The starting design is a nanobody modelled against a bacterial BFN domain-containing protein, and all three of its binding loops reach the target's surface.

Target sequence: MAVQMELARILIREEYESHILELREVEGDRVFPIVIGPNEAMAIERRLMGKTPPRPQTHELLASVIEQLDARIQSILIRDLQDHTFYASLILERDGKTIQVDSRPSDAIALGVAVEVPIYVSESVLEEVCPPPGSDMDHPPMDMDDSDDQPQ

Starting nanobody: QVKLEESGGGLVQAGGSLRLSCAASERLLSTITMAWFRQAPGAEREFVAVITWNGKNIYYADSVKGRFTISRDNAKVTVYLQMNNLKREDTAVYFCAVSYDLRPVRKESEYEYWGQGTQVTVSS

Here is the predicted structure of the unmutated complex.
């Protein structure tokens, strides 16, 4: 149903104002990209590197709110791909109950990398972005992203 | 465009020391793996040392272990190679290389950007 993935790369697209977040199977060979903005890439970098800004920025504040409400991050699930947009759940635990919060993959990953939680991707998403070898889709479409363009 | 600039090479007597450095362009995020490779005349380029983005995963080729130390500057995209107790067989062109892979990859093919190289010559 869901496959454990890990953050493989954060790639700079030198001719564009966006970056690529690449996920790789922990126990397999499948890899796929998610297009993210520079602000989201920097948030992931900052939190992955353990950098503490002088004042909490949005992802630091959100992590603090989660903690102050006595919840913890359990995992990230990238559950769906619709109209070239990835949908994720930030999976929290509080008082023995599981709470699922809708999120962009970039935001869920920025929160989760600081506490090293597992990333899962549903098999249906992987089948869509990782077609069988030797097909006409050796390179994922560059317009698949994590809903940065949704709010309109 | 990403550019890597090595410095610190030169002529040194056997048993001596050199420190190489390599700076990457400001366009790279620091979430990269950095490595040193070397190529002696007539030989294939070989792995020397690698350090991951967080500085915690460090690996050396057996031929340099205990004599060379790789390090990086977390504030900059800069990697260093401190080379001590140099031997004649360390004579080579030294290349710094960068990979977006977060793992401590050691194969030449896993590296996307390469410097022009700096010559290290160890004399008797």
């Amino acid at each position: 149903m869901a496959v454990q993935m890990e953050l493989a790369r954060i790639l700079i697209r030198e001719e564009y104002e966006s970056h690529i977040l690449e996920l790789r199977e922990v126990e397999g060979d499948r890899v796929f990209p998610i297009v993210i903005g520079p602000n989201e890439a920097m948030a992931i970098e900052r939190r992955l590197m353990g950098k503490t800004p002088p004042r909490p920025q949005t992802h630091e504040l959100l992590a603090s709110v989660i903690e102050q409400l006595d919840a913890r991050i359990q995992s990230i699930l990238i559950r769906d791909l619709q109209d070239h947009t990835f949908y994720a759940s930030l999976i929290l635990e509080r008082d023995g109950k599981t709470i699922q919060v809708d999120s962009r993959p970039s935001d869920a990953i920025a929160l989760g990398v600081a506490v090293e939680v597992p990333i899962y991707v549903s098999e249906s998403v992987l089948e869509e972005v990782c077609p069988p070898p030797g097909s006409d889709m050796d390179h994922p479409p560059m317009d698949m992203d994590d809903s940065d363009d949704q709010p309109q | 465009q990403v550019k890597l600039e090595e410095s610190g090479g030169g002529l040194v007597q056997a048993g001596g020391s050199l420190r190489l450095s390599c700076a990457a362009s400001e366009r790279l995020l620091s979430t990269i793996t950095m490595a040193w490779f070397r190529q002696a005349p007539g030989a294939e380029r070989e792995f020397v040392a690698v350090i991951t983005w967080n500085g915690k995963n460090i690996y050396y080729a057996d031929s340099v272990k205990g004599r060379f130390t790789i390090s990086r500057d977390n504030a900059k995209v800069t990697v260093y190679l401190q080379m001590n107790n140099l031997k004649r067989e360390d004579t080579a062109v030294y290349f710094c290389a960068v990979s977006y892979d977060l793992r401590p990859v050691r194969k030449e093919s896993e590296y996307e950007y390469w410097g022009q190289g700096t010559q290290v010559t160890v004399s008797s």

Residues are numbered sequentially along each chain, without an antibody numbering scheme. CDR3 lies along a target strand running from Leu7 to Ile12. Its Tyr100 rests on the target's Arg9, Leu11 and Ile12, while its Leu102 makes a backbone hydrogen bond with Ala8. The binder's Asp101, Glu110 and Glu112 pair with the target's Arg9, and its Tyr113 hydrogen-bonds to Glu14. CDR1 and CDR2 cover a helical patch of the target that includes Glu45, Leu48 and Met49.

Every contact and outcome here is computed from the interface of a predicted structure, and none has been measured. Each variant is compared with the parent sequence, meaning the best design up to that point.

## Variant 1: positions 28 and 103

Mutating Leu28 to Pro and Arg103 to Ala makes the modelled interaction much weaker. In the parent, Leu28 of CDR1 only grazes the target's Ile12, and Arg103 of CDR3 lies against the target's Arg24 despite their shared positive charge.

Removing that repulsion might seem helpful, but the variant has no reliable predicted placement. Proline could distort CDR1, or alanine could give up useful packing, and the two effects cannot be separated.

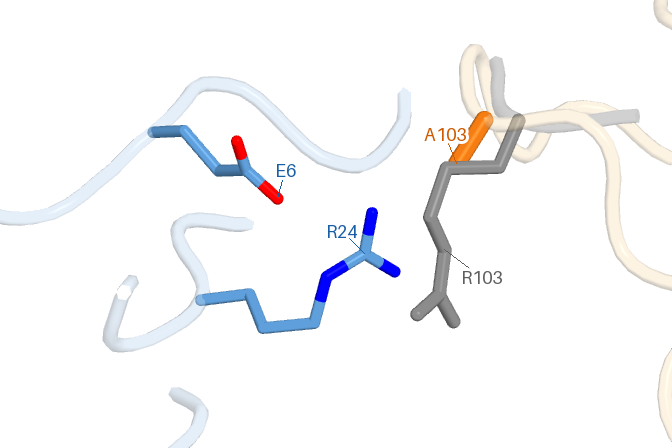
Arg103 to Ala near the target's Glu6 and Arg24, with the old side chain in gray, the new one in orange and target residues in blue. Here and below, any dashes link polar atoms that lie close in one sampled model; the description keeps to bonds found in a majority of the models.

## Variant 2: positions 55 and 100

With Gly55 to Ser and Tyr100 to Arg, the modelled interaction weakens sharply, and it is unclear where the binder would sit. Gly55 in CDR2 has no lasting contact to lose, whereas Tyr100 covers the target's Arg9, Leu11 and Ile12. Arginine is the likelier culprit, since it would replace an aromatic ring with a positive charge beside another arginine and two hydrophobic residues.

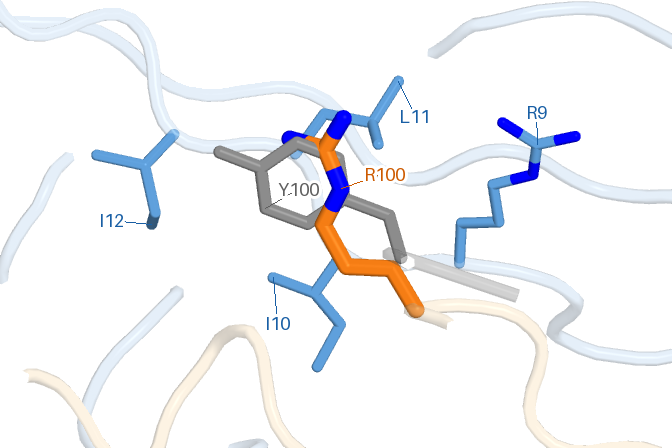
Tyr100 to Arg beside the target's Arg9, Ile10, Leu11 and Ile12.

## Variant 3: CDR1 and position 100

Leu28 to Ile, Leu29 to Ile, Thr31 to Lys and Tyr100 to Glu together give a far weaker modelled interaction. No dependable arrangement of the complex emerges.

In the parent, Leu29 sits against the target's Ile10, Ile12 and Glu45, and Thr31 against Ile10, Glu45 and Met49. Lys31 and Glu100 could in principle find opposite charges nearby, but both would bring charge onto largely hydrophobic surfaces. That is a plausible cost, though no single mutation can be blamed.

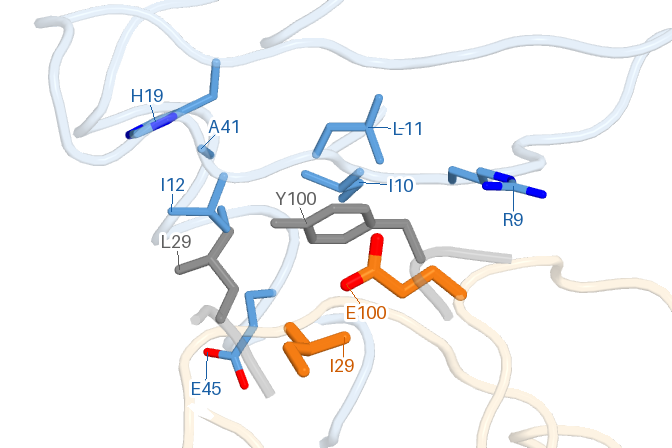
Tyr100 to Glu and Leu29 to Ile, with target residues including Arg9, Ile10, Leu11, Ile12 and Glu45.

## Variant 4: positions 101 and 112

Changing Asp101 to Glu and Glu112 to Asp strengthens the modelled interaction, and this variant becomes the parent sequence. Asp101 forms salt bridges with the target's Arg9 and Arg24. The longer Glu101 keeps the bridge to Arg24 and packs against Arg9, although it also approaches the negatively charged Glu22. The shorter Asp112 loses the bridge that Glu112 makes with Arg9.

These contacts do not readily explain the gain, but they show that more salt bridges need not mean a better prediction.

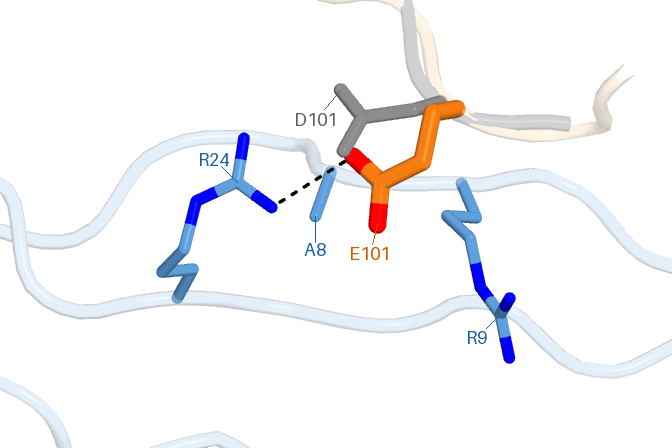
Asp101 to Glu with the target's Ala8, Arg9 and Arg24.

## Variant 5: positions 28 and 113

The modelled interaction gets weaker with Leu28 to Gly and Tyr113 to Asp. Position 28 stays marginal, with glycine just brushing the target's Ile12 and Glu45. The clearer change is in CDR3, where Tyr113 donates a hydrogen bond to Glu14 in a target loop. Aspartate is shorter, shares the glutamate's charge and makes no lasting contact. Losing that bond may account for the decline, as may a more flexible CDR1.

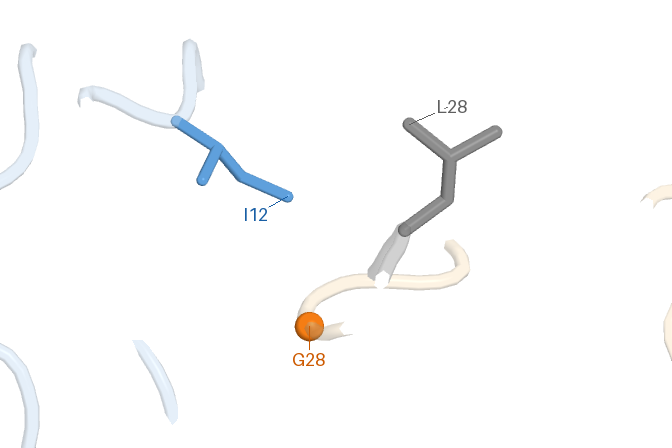
Leu28 to Gly next to the target's Ile12.

## Variant 6: positions 100 and 113

Tyr100 to His with Tyr113 to Trp leaves the modelled interaction much weaker. The smaller, more polar histidine still meets the target's Arg9 and Leu11 but no longer reaches Ile12. Trp113 loses the hydrogen bond to Glu14 and finds nothing in its place.

The binder's Leu29 and Ser30 pick up packing on Ile12 and Met49, respectively, without making up the difference. Simply keeping rings at both positions appears insufficient.

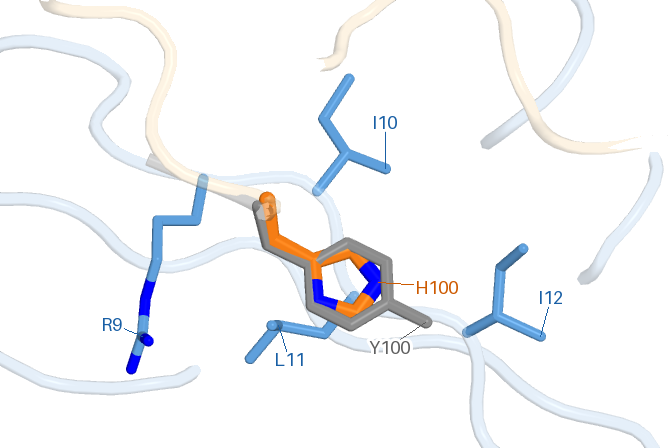
Tyr100 to His against the target strand from Arg9 to Ile12.

## Variant 7: positions 100 and 101

Pairing Tyr100 to Arg with Glu101 to Tyr causes a large drop in the modelled interaction, with no trustworthy placement for the binder. The mutations remove both the ring lying on the target strand and the acid that pairs with the target's Arg24. Arg100 has now accompanied this result with different partner mutations, which adds to the suspicion that it suits the strand poorly.

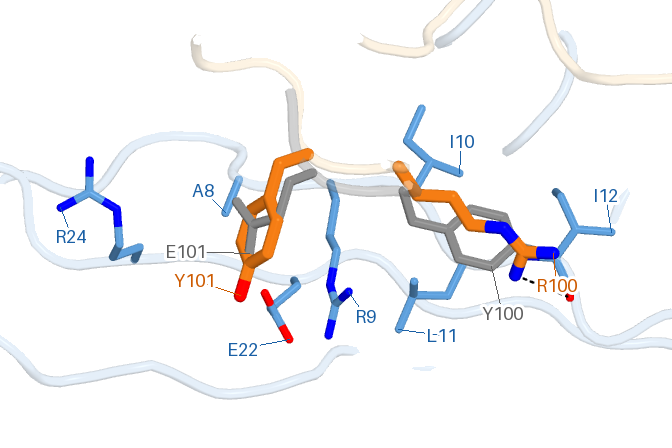
Tyr100 to Arg and Glu101 to Tyr, with the target's Ala8 through Ile12, Glu22 and Arg24.

## Variant 8: positions 53 and 107

Trp53 to Tyr and Lys107 to Arg make the modelled interaction stronger, and both are carried forward. Tyr53 in CDR2 rests on the target's Leu48 and Met49, just as tryptophan does. Neither residue at 107 holds a contact with the target. The smaller ring may fit the helix more comfortably, but the contacts are unchanged and an indirect contribution from Arg107 remains possible.

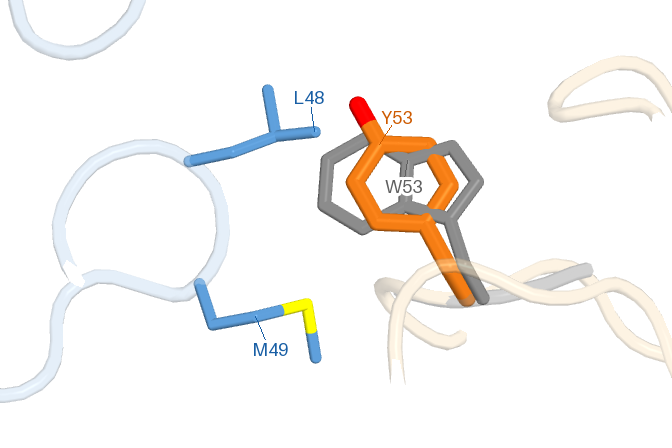
Trp53 to Tyr over the target's Leu48 and Met49.

## Variant 9: position 32 and CDR3

Ile32 to Val, Glu101 to Asp, Arg107 to Lys and Ser109 to Glu leave the modelled interaction essentially unchanged, so the parent sequence stays. Positions 32, 107 and 109 have no persistent target contacts before or after. Asp101 preserves the packing on the target's Arg9 and the salt bridge with Arg24, and is no longer close to Glu22. Either acid seems workable here, although opposing effects could be cancelling out.

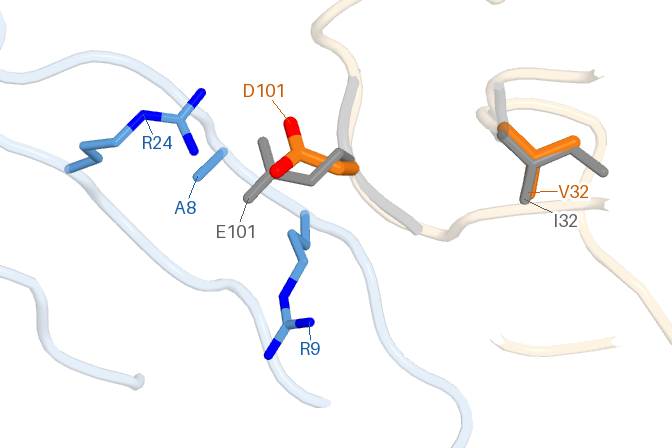
Glu101 to Asp and Ile32 to Val, with the target's Ala8, Arg9 and Arg24.

## Variant 10: positions 32, 52, 55 and 109

Combining Ile32 to Val, Thr52 to Asn, Gly55 to Ser and Ser109 to Glu yields a stronger modelled interaction, and all four mutations enter the parent sequence. None of these residues, old or new, stays in touch with the target, so direct contacts offer no explanation. They may influence how the loops are held.

Ser55 is evidently tolerated in this setting, which points further toward Arg100 as the problem in variant 2.

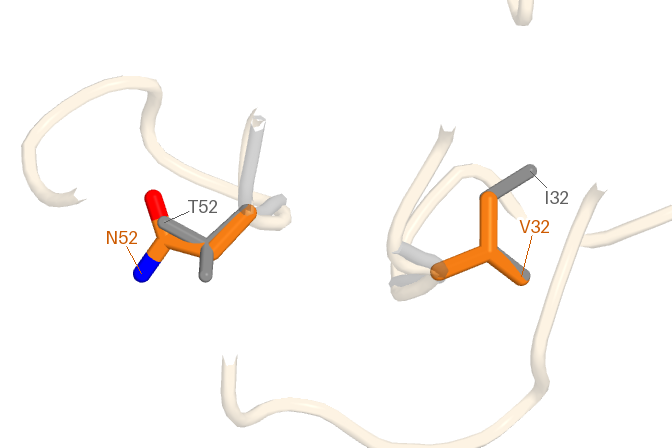
Ile32 to Val and Thr52 to Asn, with no target residue close enough to be drawn.

## Variant 11: positions 29, 53, 102 and 113

The modelled interaction becomes far weaker with Leu29 to Asn, Tyr53 to Pro, Leu102 to Glu and Tyr113 to Met. The prediction no longer settles on a credible complex.

In the current parent, Leu29 lies on the target's His19 and Glu45, and Leu102 on Leu7, Ala8 and Leu48. Glu102 would put a charge into that hydrophobic patch, Pro53 removes the ring from the helix, and Met113 lacks the hydroxyl that bonds to Glu14. Any of these could contribute.

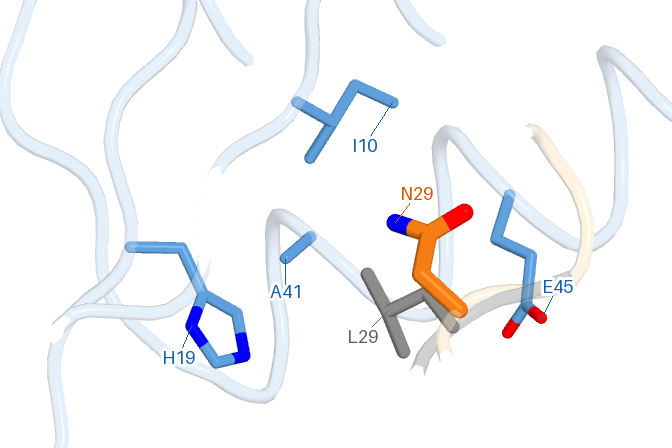
Leu29 to Asn, with the variant overlaid on the parent's pose near the target's Ile10, His19, Ala41 and Glu45.

## Variant 12: positions 53 and 101

Restoring two starting residues, Tyr53 to Trp and Glu101 to Asp, weakens the modelled interaction. Trp53 still covers the target's Leu48 and Met49. Asp101 keeps its bridge to Arg24 but stops packing on Arg9, and the binder's Leu102 loses touch with Leu48.

Since Asp101 was tolerated in variant 9, the bulkier tryptophan may be unsettling the fit around Leu48. The sequence backgrounds differ, however, so this remains an inference.

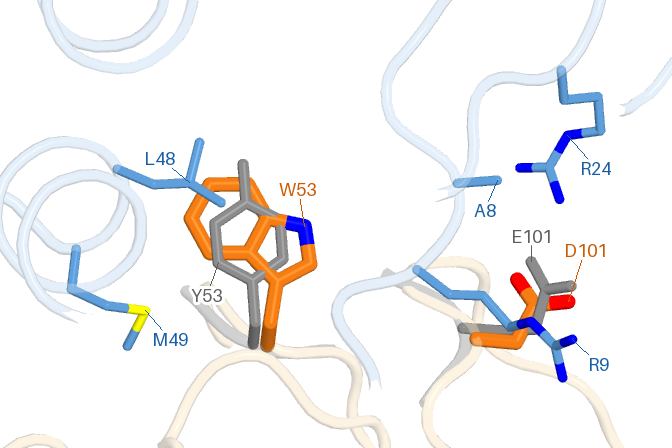
Glu101 to Asp and Tyr53 to Trp, with the target's Ala8, Arg9, Arg24, Leu48 and Met49.

## Variant 13: positions 30 and 102

Ser30 to Gln and Leu102 to Phe result in a weaker modelled interaction. Gln30 retains the backbone hydrogen bond to the target's Glu45 but loses serine's side-chain bond, instead packing on Glu45 and Met49 and bonding to Lys51. Phe102 keeps leucine's contacts and extends to Arg9 and Ile10.

Elsewhere, the binder's Leu29 gains packing on Ile10 and Ile12, and its Asn74 on Met49. Broader contact does not help here, perhaps because the serine bond matters more or the larger side chains crowd the fit.

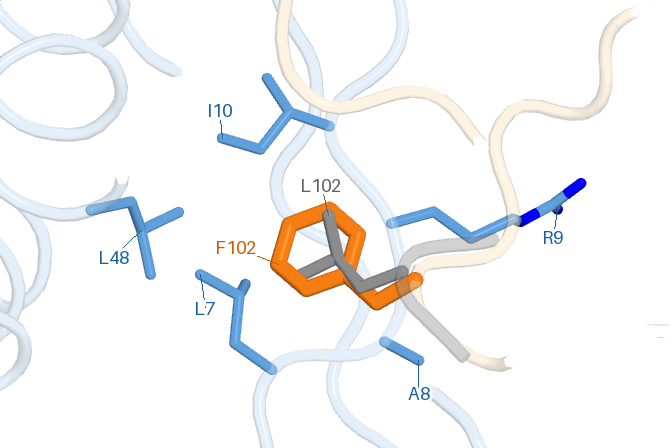
Leu102 to Phe among the target's Leu7, Ala8, Arg9, Ile10 and Leu48.

## Variant 14: Ile31 and Phe100

With Thr31 to Ile and Tyr100 to Phe, the modelled interaction gets weaker. Thr31 nestles among the target's Ile10, Glu45, Leu48 and Met49, whereas isoleucine touches only Ile10 and Glu45. The neighboring Ser30 also loses its backbone bond to Glu45, suggesting that the extra bulk shifts CDR1. Phe100, which lacks tyrosine's hydroxyl, stays on Arg9 and Leu11 but loses Ile12.

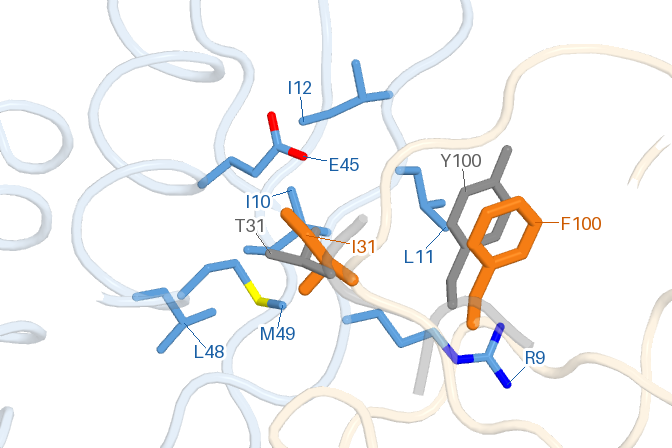
Thr31 to Ile and Tyr100 to Phe, with the target's Arg9 through Ile12, Glu45, Leu48 and Met49.

## Variant 15: Gly31 and Phe100

Thr31 to Gly alongside Tyr100 to Phe also weakens the modelled interaction. Glycine trades all of threonine's packing for a backbone hydrogen bond to the target's Glu45. This time Phe100 keeps all of tyrosine's partners, so it is capable of reaching Ile12.

New contacts from the binder's Leu29 to Ile12 and Asn74 to Met49 do not compensate, nor does a salt bridge from its Lys56 to the target's Glu116. Threonine may be the best-fitting size at 31, but Phe100 appears in both variants and could contribute to both declines.

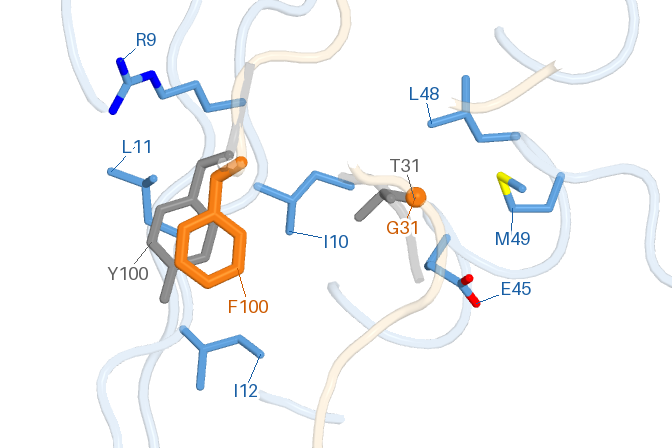
Tyr100 to Phe and Thr31 to Gly, with the target's Arg9 through Ile12, Glu45, Leu48 and Met49.

## Variant 16: positions 28 and 53

Leu28 to Lys and Tyr53 to Gln make the modelled interaction much weaker. Leu28, by now packed on the target's Ile12, gives way to a lysine that forms a salt bridge with Glu14. Gln53 holds on to Met49 but loses Leu48, and the binder's Thr31 loses Leu48 too. An exposed salt bridge is probably poor compensation for uncovering these hydrophobic residues.

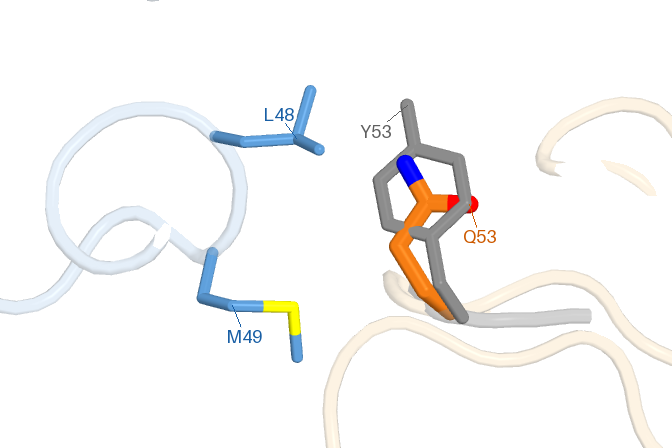
Tyr53 to Gln beside the target's Leu48 and Met49.

## The final design and what the target wants

Variant 10 is the best design overall, with a confidently predicted interface and a much stronger modelled interaction than the starting nanobody.

Final sequence: QVKLEESGGGLVQAGGSLRLSCAASERLLSTVTMAWFRQAPGAEREFVAVINYNSKNIYYADSVKGRFTISRDNAKVTVYLQMNNLKREDTAVYFCAVSYELRPVRREEEYDYWGQGTQVTVSS

It carries Ile32 to Val, Thr52 to Asn, Trp53 to Tyr, Gly55 to Ser, Asp101 to Glu, Lys107 to Arg, Ser109 to Glu and Glu112 to Asp. Of these positions, only 53 and 101 keep steady contact with the target.

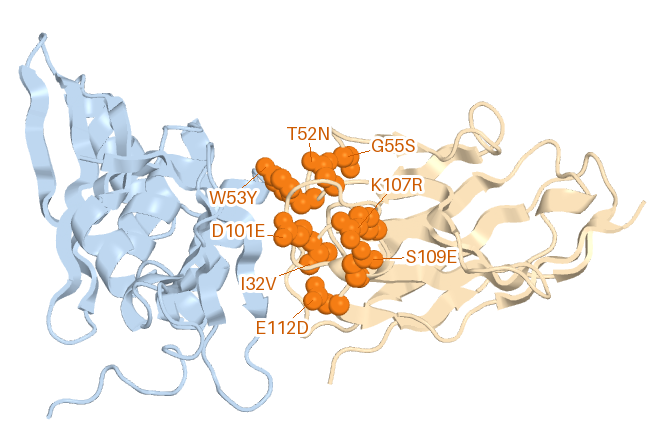
The final complex, with the target in pale blue, the binder in pale orange and side chains that differ from the start as orange spheres.

Because the mutations came in groups, preferences at individual positions are inferences. Along the target strand, the predictions favor tyrosine at binder position 100 over Arg9, Leu11 and Ile12, and leucine at 102 with its backbone bonded to Ala8. They favor an acid at 101 to pair with Arg24, and tyrosine at 113 to reach Glu14.

On the helical side, they favor a small hydrogen-bonding serine at 30 facing Glu45, a compact threonine at 31, and an aromatic ring, preferably tyrosine, at 53 over Leu48 and Met49. Leucines at 28 and 29 complete the packing against Ile12, His19 and Glu45.

The predictions disfavor putting charged or strongly polar side chains on the hydrophobic patches, especially at 100, enlarging residues that already fit, and giving up packing to gain a salt bridge.